Target, an SRPBCC family protein from Bacteroidota: MKSVITTMTINAPSDKVWGVIAKANGLEKWFSAIEKCELDGPAGPGAKRVCTTFQGNVLEETILAVDNDAMVFQYSIDRQDMLPTKDVLGTIHVTRLSDSETNVTWLANYNLLDQSMEQVVSSALDQLYQGGIKGIEDLINN

Starting nanobody: QVQLQESGGGLVQAGGSLRLSCAASGNRLWLLGMGWYRQAPGKEREFVAAIFWSGSTNYADSVKGRFTISRDNAKNTVYLQMNSLKPEDTAVYYCASVFGIYWGQGTQVTVSS

The two are predicted to dock like this:
């Protein structure tokens, strides 16, 4: 089991940041790798999410937790061909720092299909999550 | 840090062929996958083809059957074989790493009628 943890402070109110994450859809509006994202039913535990990248990869996901009080969002990636990973669990935690600043932590847990690619995968996920968190900031402020 | 350098562009008659190359250097992020995009003047950049870590490939509908992406890991190079070229294939062609994190500077392909 491997993990990657990406943490950034962004200039946006935490309720707006959480609102973007908690709706579970609309990733194409802030996550630059995603061309299309579809959510089956209301956002919440058990909902299925299917995202397509601009390169044609398909990610099939299940929403596992949406805790509005703790501002914790959790999902699994049930099927994907984008990375040499399996058993992927994603967790996003939002923390209020001030009226205008928010801390976002994006944690991934996963197993590797190819152990020789450990550093390449961890670097790619960290860069992807940094870009995603920045994209949330840009969506809110533009 | 990944650096990507395209080559193989040029002027070609309709119906002709070209092979583009994209040499990767720096960290090994390119092993996760590489893709080709193109942009014609005044148009949005569009996806052309990709090859992934598993060796699987994807193509835009407009190029299926005419273009083939391939990879030579020993040379850290991805190729785009472009056959049966049409004037509408005229564009600057860019290679990019997974998720579009790193981009090359582009190579011009011009297809004359």
């Amino acid at each position: 089991m491997k993990s990657v943890i990406t943490t950034m402070t962004i200039n946006a109110p935490s309720d707006k940041v959480w609102g973007v994450i908690a709706k579970a859809n609309g990733l194409e509006k802030w996550f630059s790798a995603i061309e299309k994202c579809e959510l089956d039913g209301p956002a919440g535990p058990g909902a299925k999410r299917v995202c397509t990248t601009f390169q044609g990869n398909v990610l099939e996901e299940t929403i596992l937790a949406v805790d509005n009080d703790a501002m914790v969002f959790q999902y699994s990636i049930d099927r994907q061909d984008m990375l040499p990973t399996k058993d992927v669990l994603g967790t996003i935690h939002v923390t209020r720092l001030s009226d205008s600043e928010t801390n976002v932590t994006w944690l991934a847990n996963y197993n590797l299909l190819d152990q020789s690619m450990e550093q390449v995968v961890s670097s790619a996920l960290d860069q992807l999550y940094q870009g995603g968190i920045k994209g949330i900031e840009d969506l809110i402020n533009n | 840090q990944v650096q990507l350098q395209e080559s193989g562009g040029g002027l070609v008659q309709a119906g002709g062929s070209l092979r583009l190359s994209c040499a990767a250097s720096g960290n090994r992020l390119w092993l996760l996958g590489m893709g080709w995009y193109r942009q014609a003047p005044g148009k949005e950049r569009e996806f052309v083809a990709a090859i992934f870590w598993s060796g699987s490939t994807n193509y835009a509908d407009s190029v299926k059957g005419r273009f083939t992406i391939s990879r030579d890991n020993a040379k850290n190079t991805v190729y785009l074989q472009m056959n049966s070229l049409k004037p509408e294939d005229t564009a600057v062609y860019y290679c990019a790493s997974v998720f579009g994190i790193y981009w090359g500077q582009g190579t011009q392909v011009t297809v004359s009628s």

The site combines a largely hydrophobic target surface (loop residues M82, L83, P84 and M117, helical V120, A124 and L128) with polar residues such as Q55 and Q127. Numbering is sequential along each chain, and mutations always refer to the nanobody. All structures and binding effects are model predictions, so experiments might disagree. The starting design is the first running best.

What does R28W+N58Y do, when R28 grazes target V120 and N58 hydrogen-bonds to the target Q55 backbone?

Result: It ranks far worse, and the model cannot place it reliably. Either bulky ring might disrupt the fit.

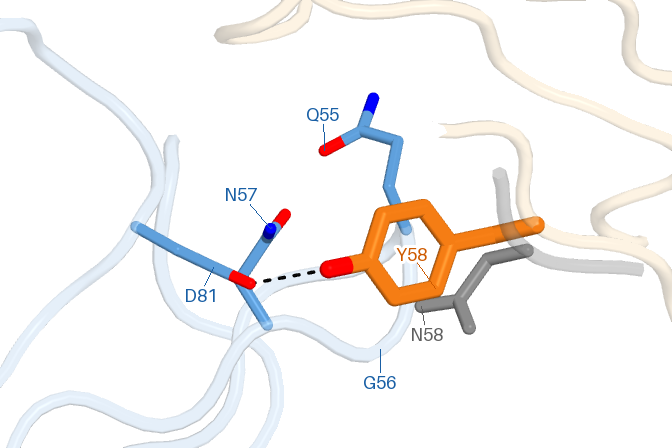
N58Y near target Q55, G56, N57 and D81, with the old side chain gray, the new one orange and target residues blue. These views use one predicted model apiece and draw its polar contacts as dashes; the text follows the consensus of the predictions, so the two can differ.

What about L32F+V98S, where L32 rests against target L83, P84, M117 and V120, and V98 brushes target Q55?

Result: Binding is predicted to be far worse, with no dependable docking. Phenylalanine may be too large for the leucine's niche, though V98S could contribute.

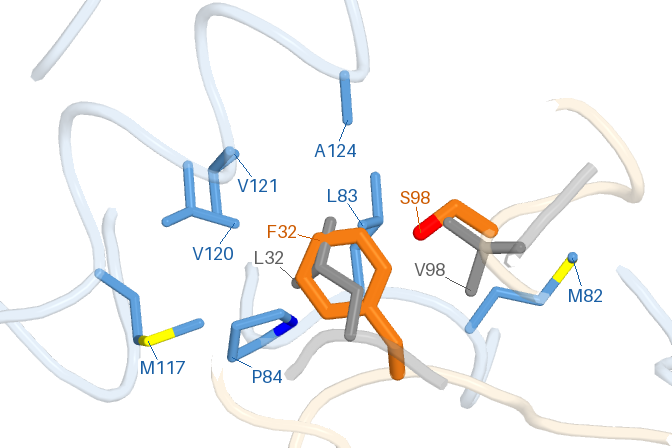
L32F+V98S near target L83, P84, M117 and V120.

How does R28E+V98L fare, given those residues' light contacts with target V120 and Q55 respectively?

Result: It ranks better and becomes the running best. E28 still grazes V120, while L98 also brushes target M82 and L83. Nanobody W53 gains a hydrogen bond to the L83 backbone, and nanobody I101 leaves target Q127. Leucine's longer reach may help, as may the charge reversal.

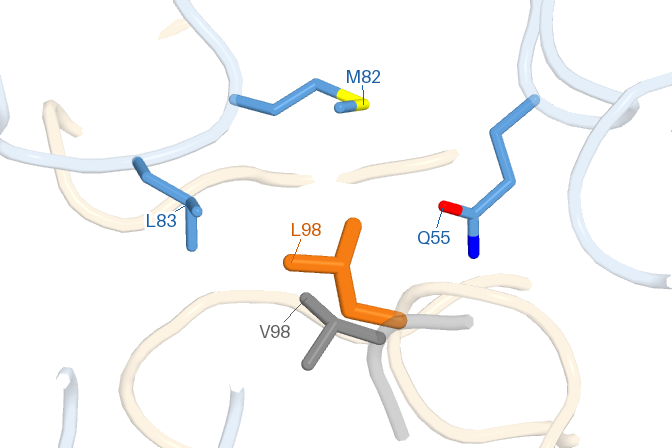
V98L near target Q55, M82 and L83.

What follows from N27P+L29G+I101P, where only L29 has a lasting contact, with target A124?

Result: The variant is predicted to be harmless but is not kept. None of the new residues engages the target, and nanobody W53 and F99 lose some contacts. Nanobody L31 now meets target V120 and nanobody Y37 hydrogen-bonds to target Q55, perhaps compensating.

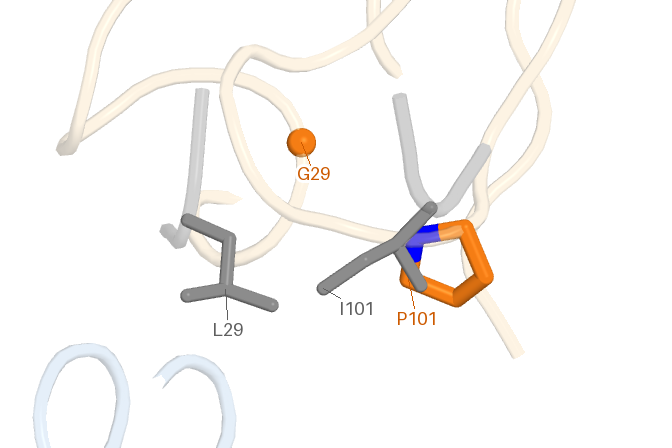
L29G+I101P, with the old binder overlaid on the new pose and no target residue near enough to draw.

How about L29F+F52V+F99L, whose original residues touch target A124 (L29), Q55 and N57 (F52), and A33, M82, L83 and L128 (F99)?

Result: The ranking hardly moves, so the running best stands. F29 adds target V120, while V52 makes only faint contacts. L99 trades L83 for target T53, and its backbone hydrogen-bonds to Q55. Gains and losses may cancel.

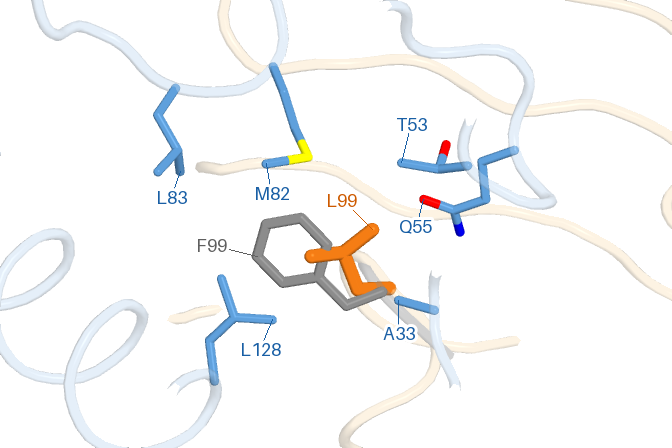
F99L near target A33, T53, Q55, M82, L83 and L128.

What does L31I+L98W bring, with L31 grazing target M117 and L98 grazing target Q55, M82 and L83?

Result: Predicted binding is about the same, and neither mutation is kept. I31 settles against M117. W98 hydrogen-bonds to the M82 backbone and lies against target M82, L83, A124 and L128. Nanobody F99 gains target T53 but loses L128, so the tryptophan may partly just take over its neighbour's role.

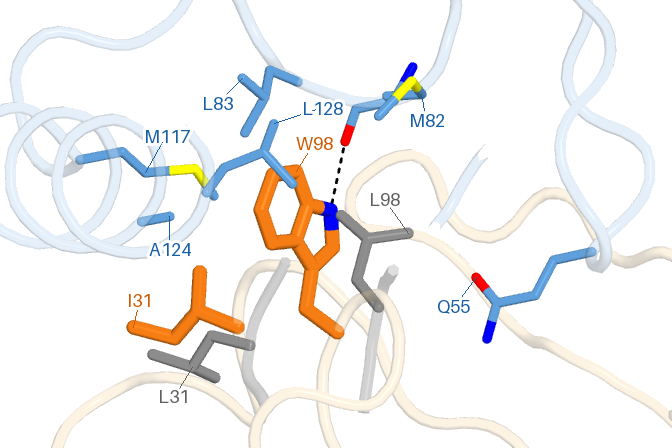
L31I+L98W near target M82, L83, M117, A124 and L128.

What happens with S56Y+N58S, when S56 is clear of the target and N58 bonds to the target Q55 backbone?

Result: This variant is predicted to bind worse. S58 preserves the hydrogen bond and Y56 merely skims target D81, so the contacts do not explain the decline.

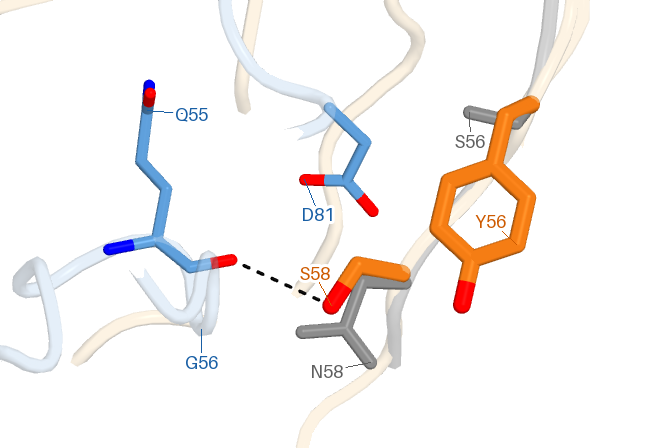
S56Y+N58S near target Q55, G56 and D81.

And E28M+S56Y, which pairs that tyrosine with replacing a glutamate that brushes target V120?

Result: It also ranks worse. M28 still brushes V120 and Y56 skims target D81, but nanobody W53 loses its bond to the target L83 backbone. Suspicion falls on the shared S56Y, although it is never tested alone.

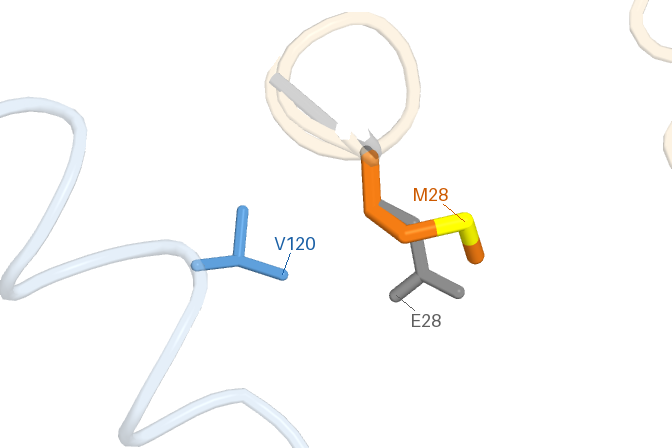
E28M near target V120.

How does G35Y+W53Y compare, given that G35 grazes target Q55, while W53 bonds to the target D81 and L83 backbones and touches target L83, P84 and L113?

Result: It ranks about level and is set aside. Y35 leans on Q55. Y53 loses the backbone bonds but hydrogen-bonds to target D114 and contacts target P84, D114 and M117. A different polar aromatic can apparently find substitute partners here.

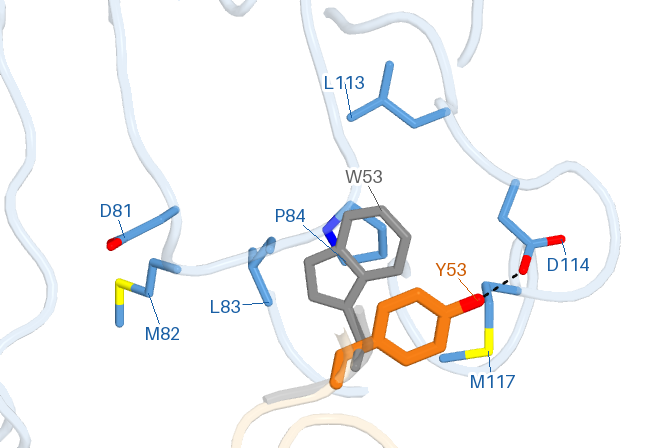
W53Y near target D81, L83, P84, L113, D114 and M117.

What comes of L32K+S97D, with L32 against target L83, P84 and V120, and S97 just reaching target Q55?

Result: The pair is predicted to be harmful. The nanobody repositions, K32 forms a salt bridge with target D114, and D97 has no lasting partner. The salt bridge probably cannot repay the lost hydrophobic contacts.

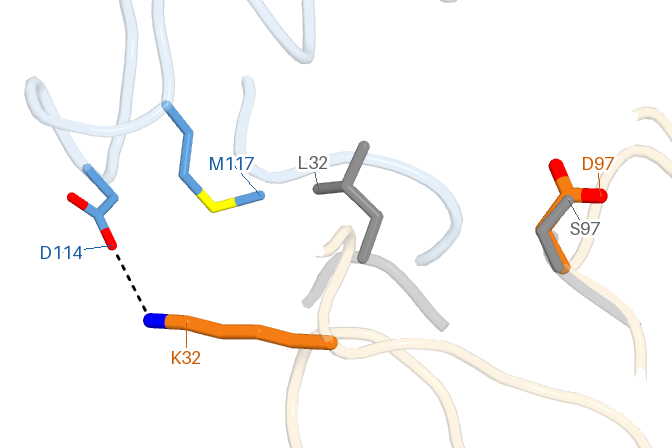
L32K+S97D near target D114 and M117, with the old binder overlaid on the new pose.

What about L29F+W30F+L98Q, where L29 touches target A124, W30 makes no lasting contact, and L98 grazes target Q55, M82 and L83?

Result: Predicted to bind better, this becomes the running best. F29 spreads across target V120, S123, A124 and Q127, Q98's amide bonds to the M82 backbone, and F30 stays clear. Nanobody E28 gains hydrogen bonds to S123 and Q127. Both F29 and a bond to M82 appeared earlier without a net gain, so the benefit may depend on the combination.

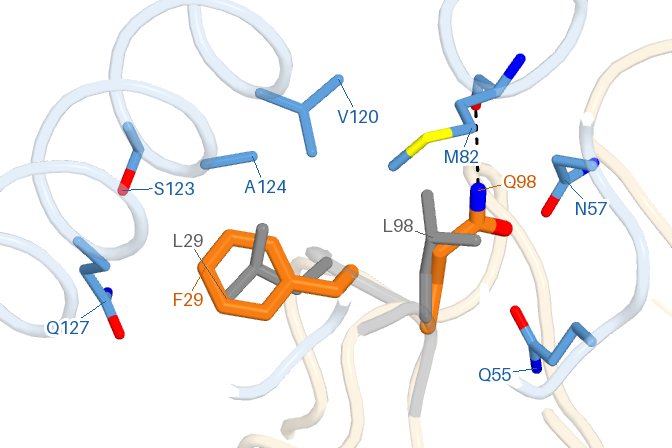
L29F+L98Q near target M82, V120, S123, A124 and Q127.

How does L31S+I101E do, with L31 brushing target M117 and I101 now back against target Q127?

Result: It is predicted to be helpful and is carried forward. S31 lightly touches target M117 and V120, and E101 lightly touches target A124 and Q127. Nanobody F99 gains A124, while nanobody E28 loses its new hydrogen bonds. Polar residues may suit these peripheral positions, but the contacts offer no clear explanation.

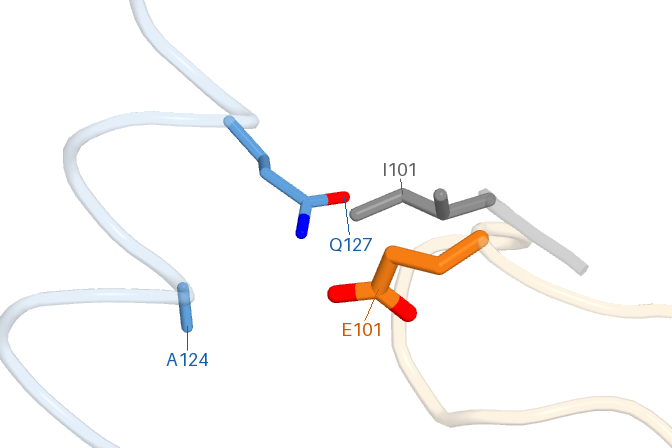
I101E near target A124 and Q127.

What does E28S+L32W do, when E28 skims target V120 and Q127, and L32 nestles among target L83, P84, M117 and V120?

Result: The ranking is far worse, and no trustworthy complex emerges. Tryptophan plausibly overfills the leucine's space.

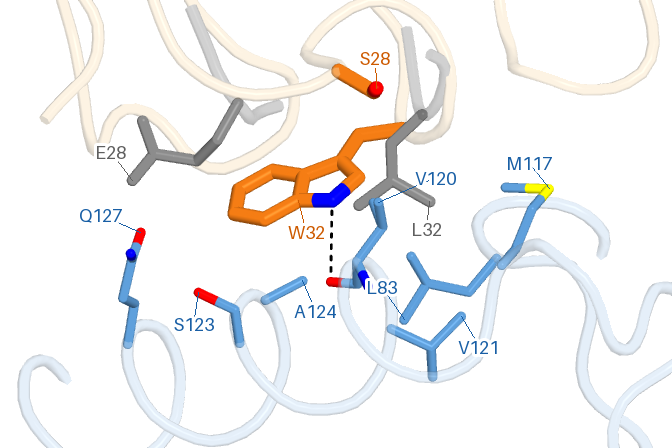
E28S+L32W near target L83, M117, V120 and Q127.

What of L32F+M34F+Q98Y, which replaces that same leucine, a methionine grazing target Q55, and the glutamine bonded to target M82?

Result: Predicted binding is again far worse, with the placement uncertain. The added rings may crowd the interface, and L32F is common to this and an earlier steep drop.

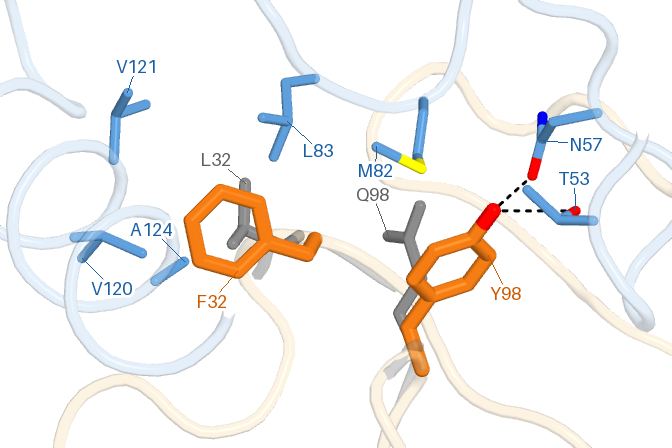
L32F+Q98Y near target M82, L83, V120 and A124.

How about E28D+L32G, shortening the residue that skims target V120 and Q127 and the one lodged among target L83, P84, M117 and V120?

Result: It ranks far worse, without a convincing binding mode. Glycine would leave the hydrophobic niche empty, suggesting that too little bulk can hurt as well as too much.

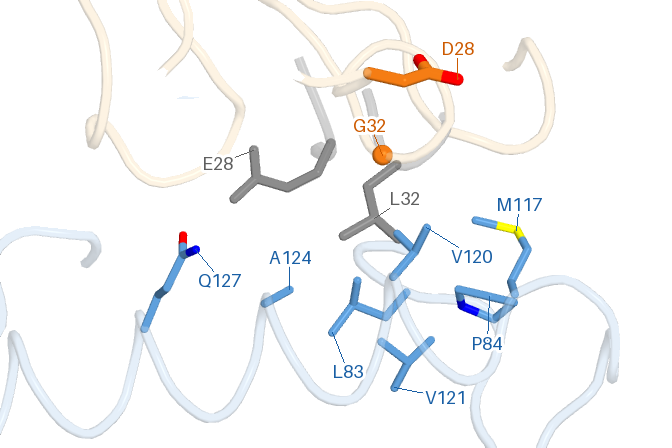
E28D+L32G near target L83, P84, M117, V120 and Q127.

What follows from F29H+L32I+G35K, with F29 covering target V120, S123, A124 and Q127, L32 in its niche, and G35 grazing target Q55?

Result: The variant is predicted to bind far worse. H29 hydrogen-bonds to S123 but loses Q127, and I32 keeps target L83 and V120 but loses P84 and M117. K35 only brushes Q55, which loses its bond to nanobody Y37. Isoleucine's different branching may fit poorly, though any of the mutations could be responsible.

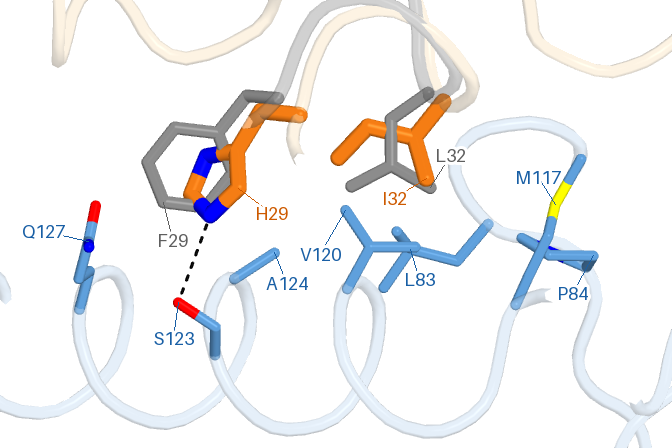
F29H+L32I near target L83, P84, M117, V120, S123, A124 and Q127.

What happens with F29G+S31A, when F29 lies along the target helix and S31 skims target M117 and V120?

Result: It ranks worse. G29 loses the helix, A31 grazes only M117, and nanobody F99 loses target A124. Glycine was tolerated here earlier, but it then replaced a leucine with less contact to lose.

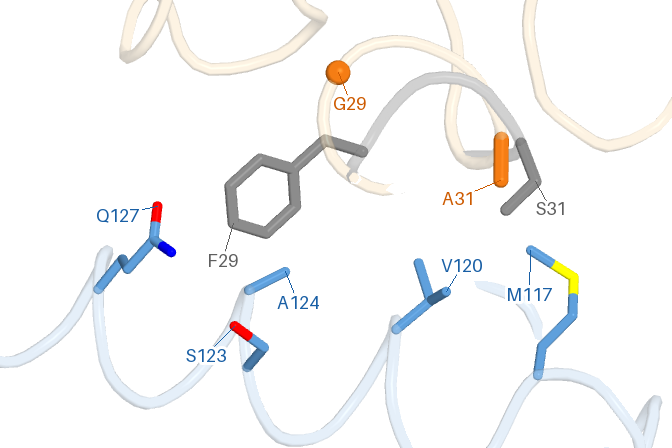
F29G+S31A near target M117, V120, S123, A124 and Q127.

The overall best carries R28E+L29F+W30F+L31S+V98Q+I101E. It is predicted to bind far better than the start, with moderate confidence in the interface.

Final nanobody: QVQLQESGGGLVQAGGSLRLSCAASGNEFFSLGMGWYRQAPGKEREFVAAIFWSGSTNYADSVKGRFTISRDNAKNTVYLQMNSLKPEDTAVYYCASQFGEYWGQGTQVTVSS

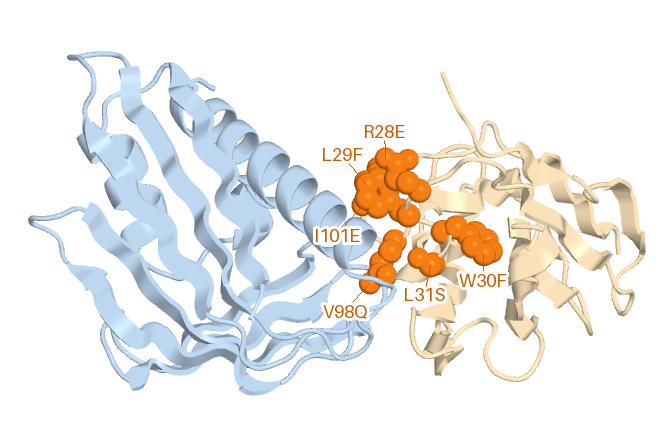
The whole final complex, with the target pale blue, the nanobody pale orange and side chains that differ from the start as orange spheres.

For this target, the predictions favor leucine at nanobody position 32, filling the hydrophobic niche of target L83, P84, M117 and V120. Every variant replacing it ranks lower, though each includes other mutations. They also favor phenylalanine at 29 along the target helix, a hydrophobic residue at 99 against target M82 and L128, and a polar aromatic at 53 beside target P84. Glutamine at 98 supplies a hydrogen bond to the target M82 backbone, while nanobody Y37, F47, A50, F52 and N58 surround target Q55. Polar side chains are accommodated at peripheral positions 28, 31 and 101.

The predictions argue against changing the size, branching or charge of residue 32 and, more tentatively, against tyrosine at 56 or 58 and removing the ring at 29.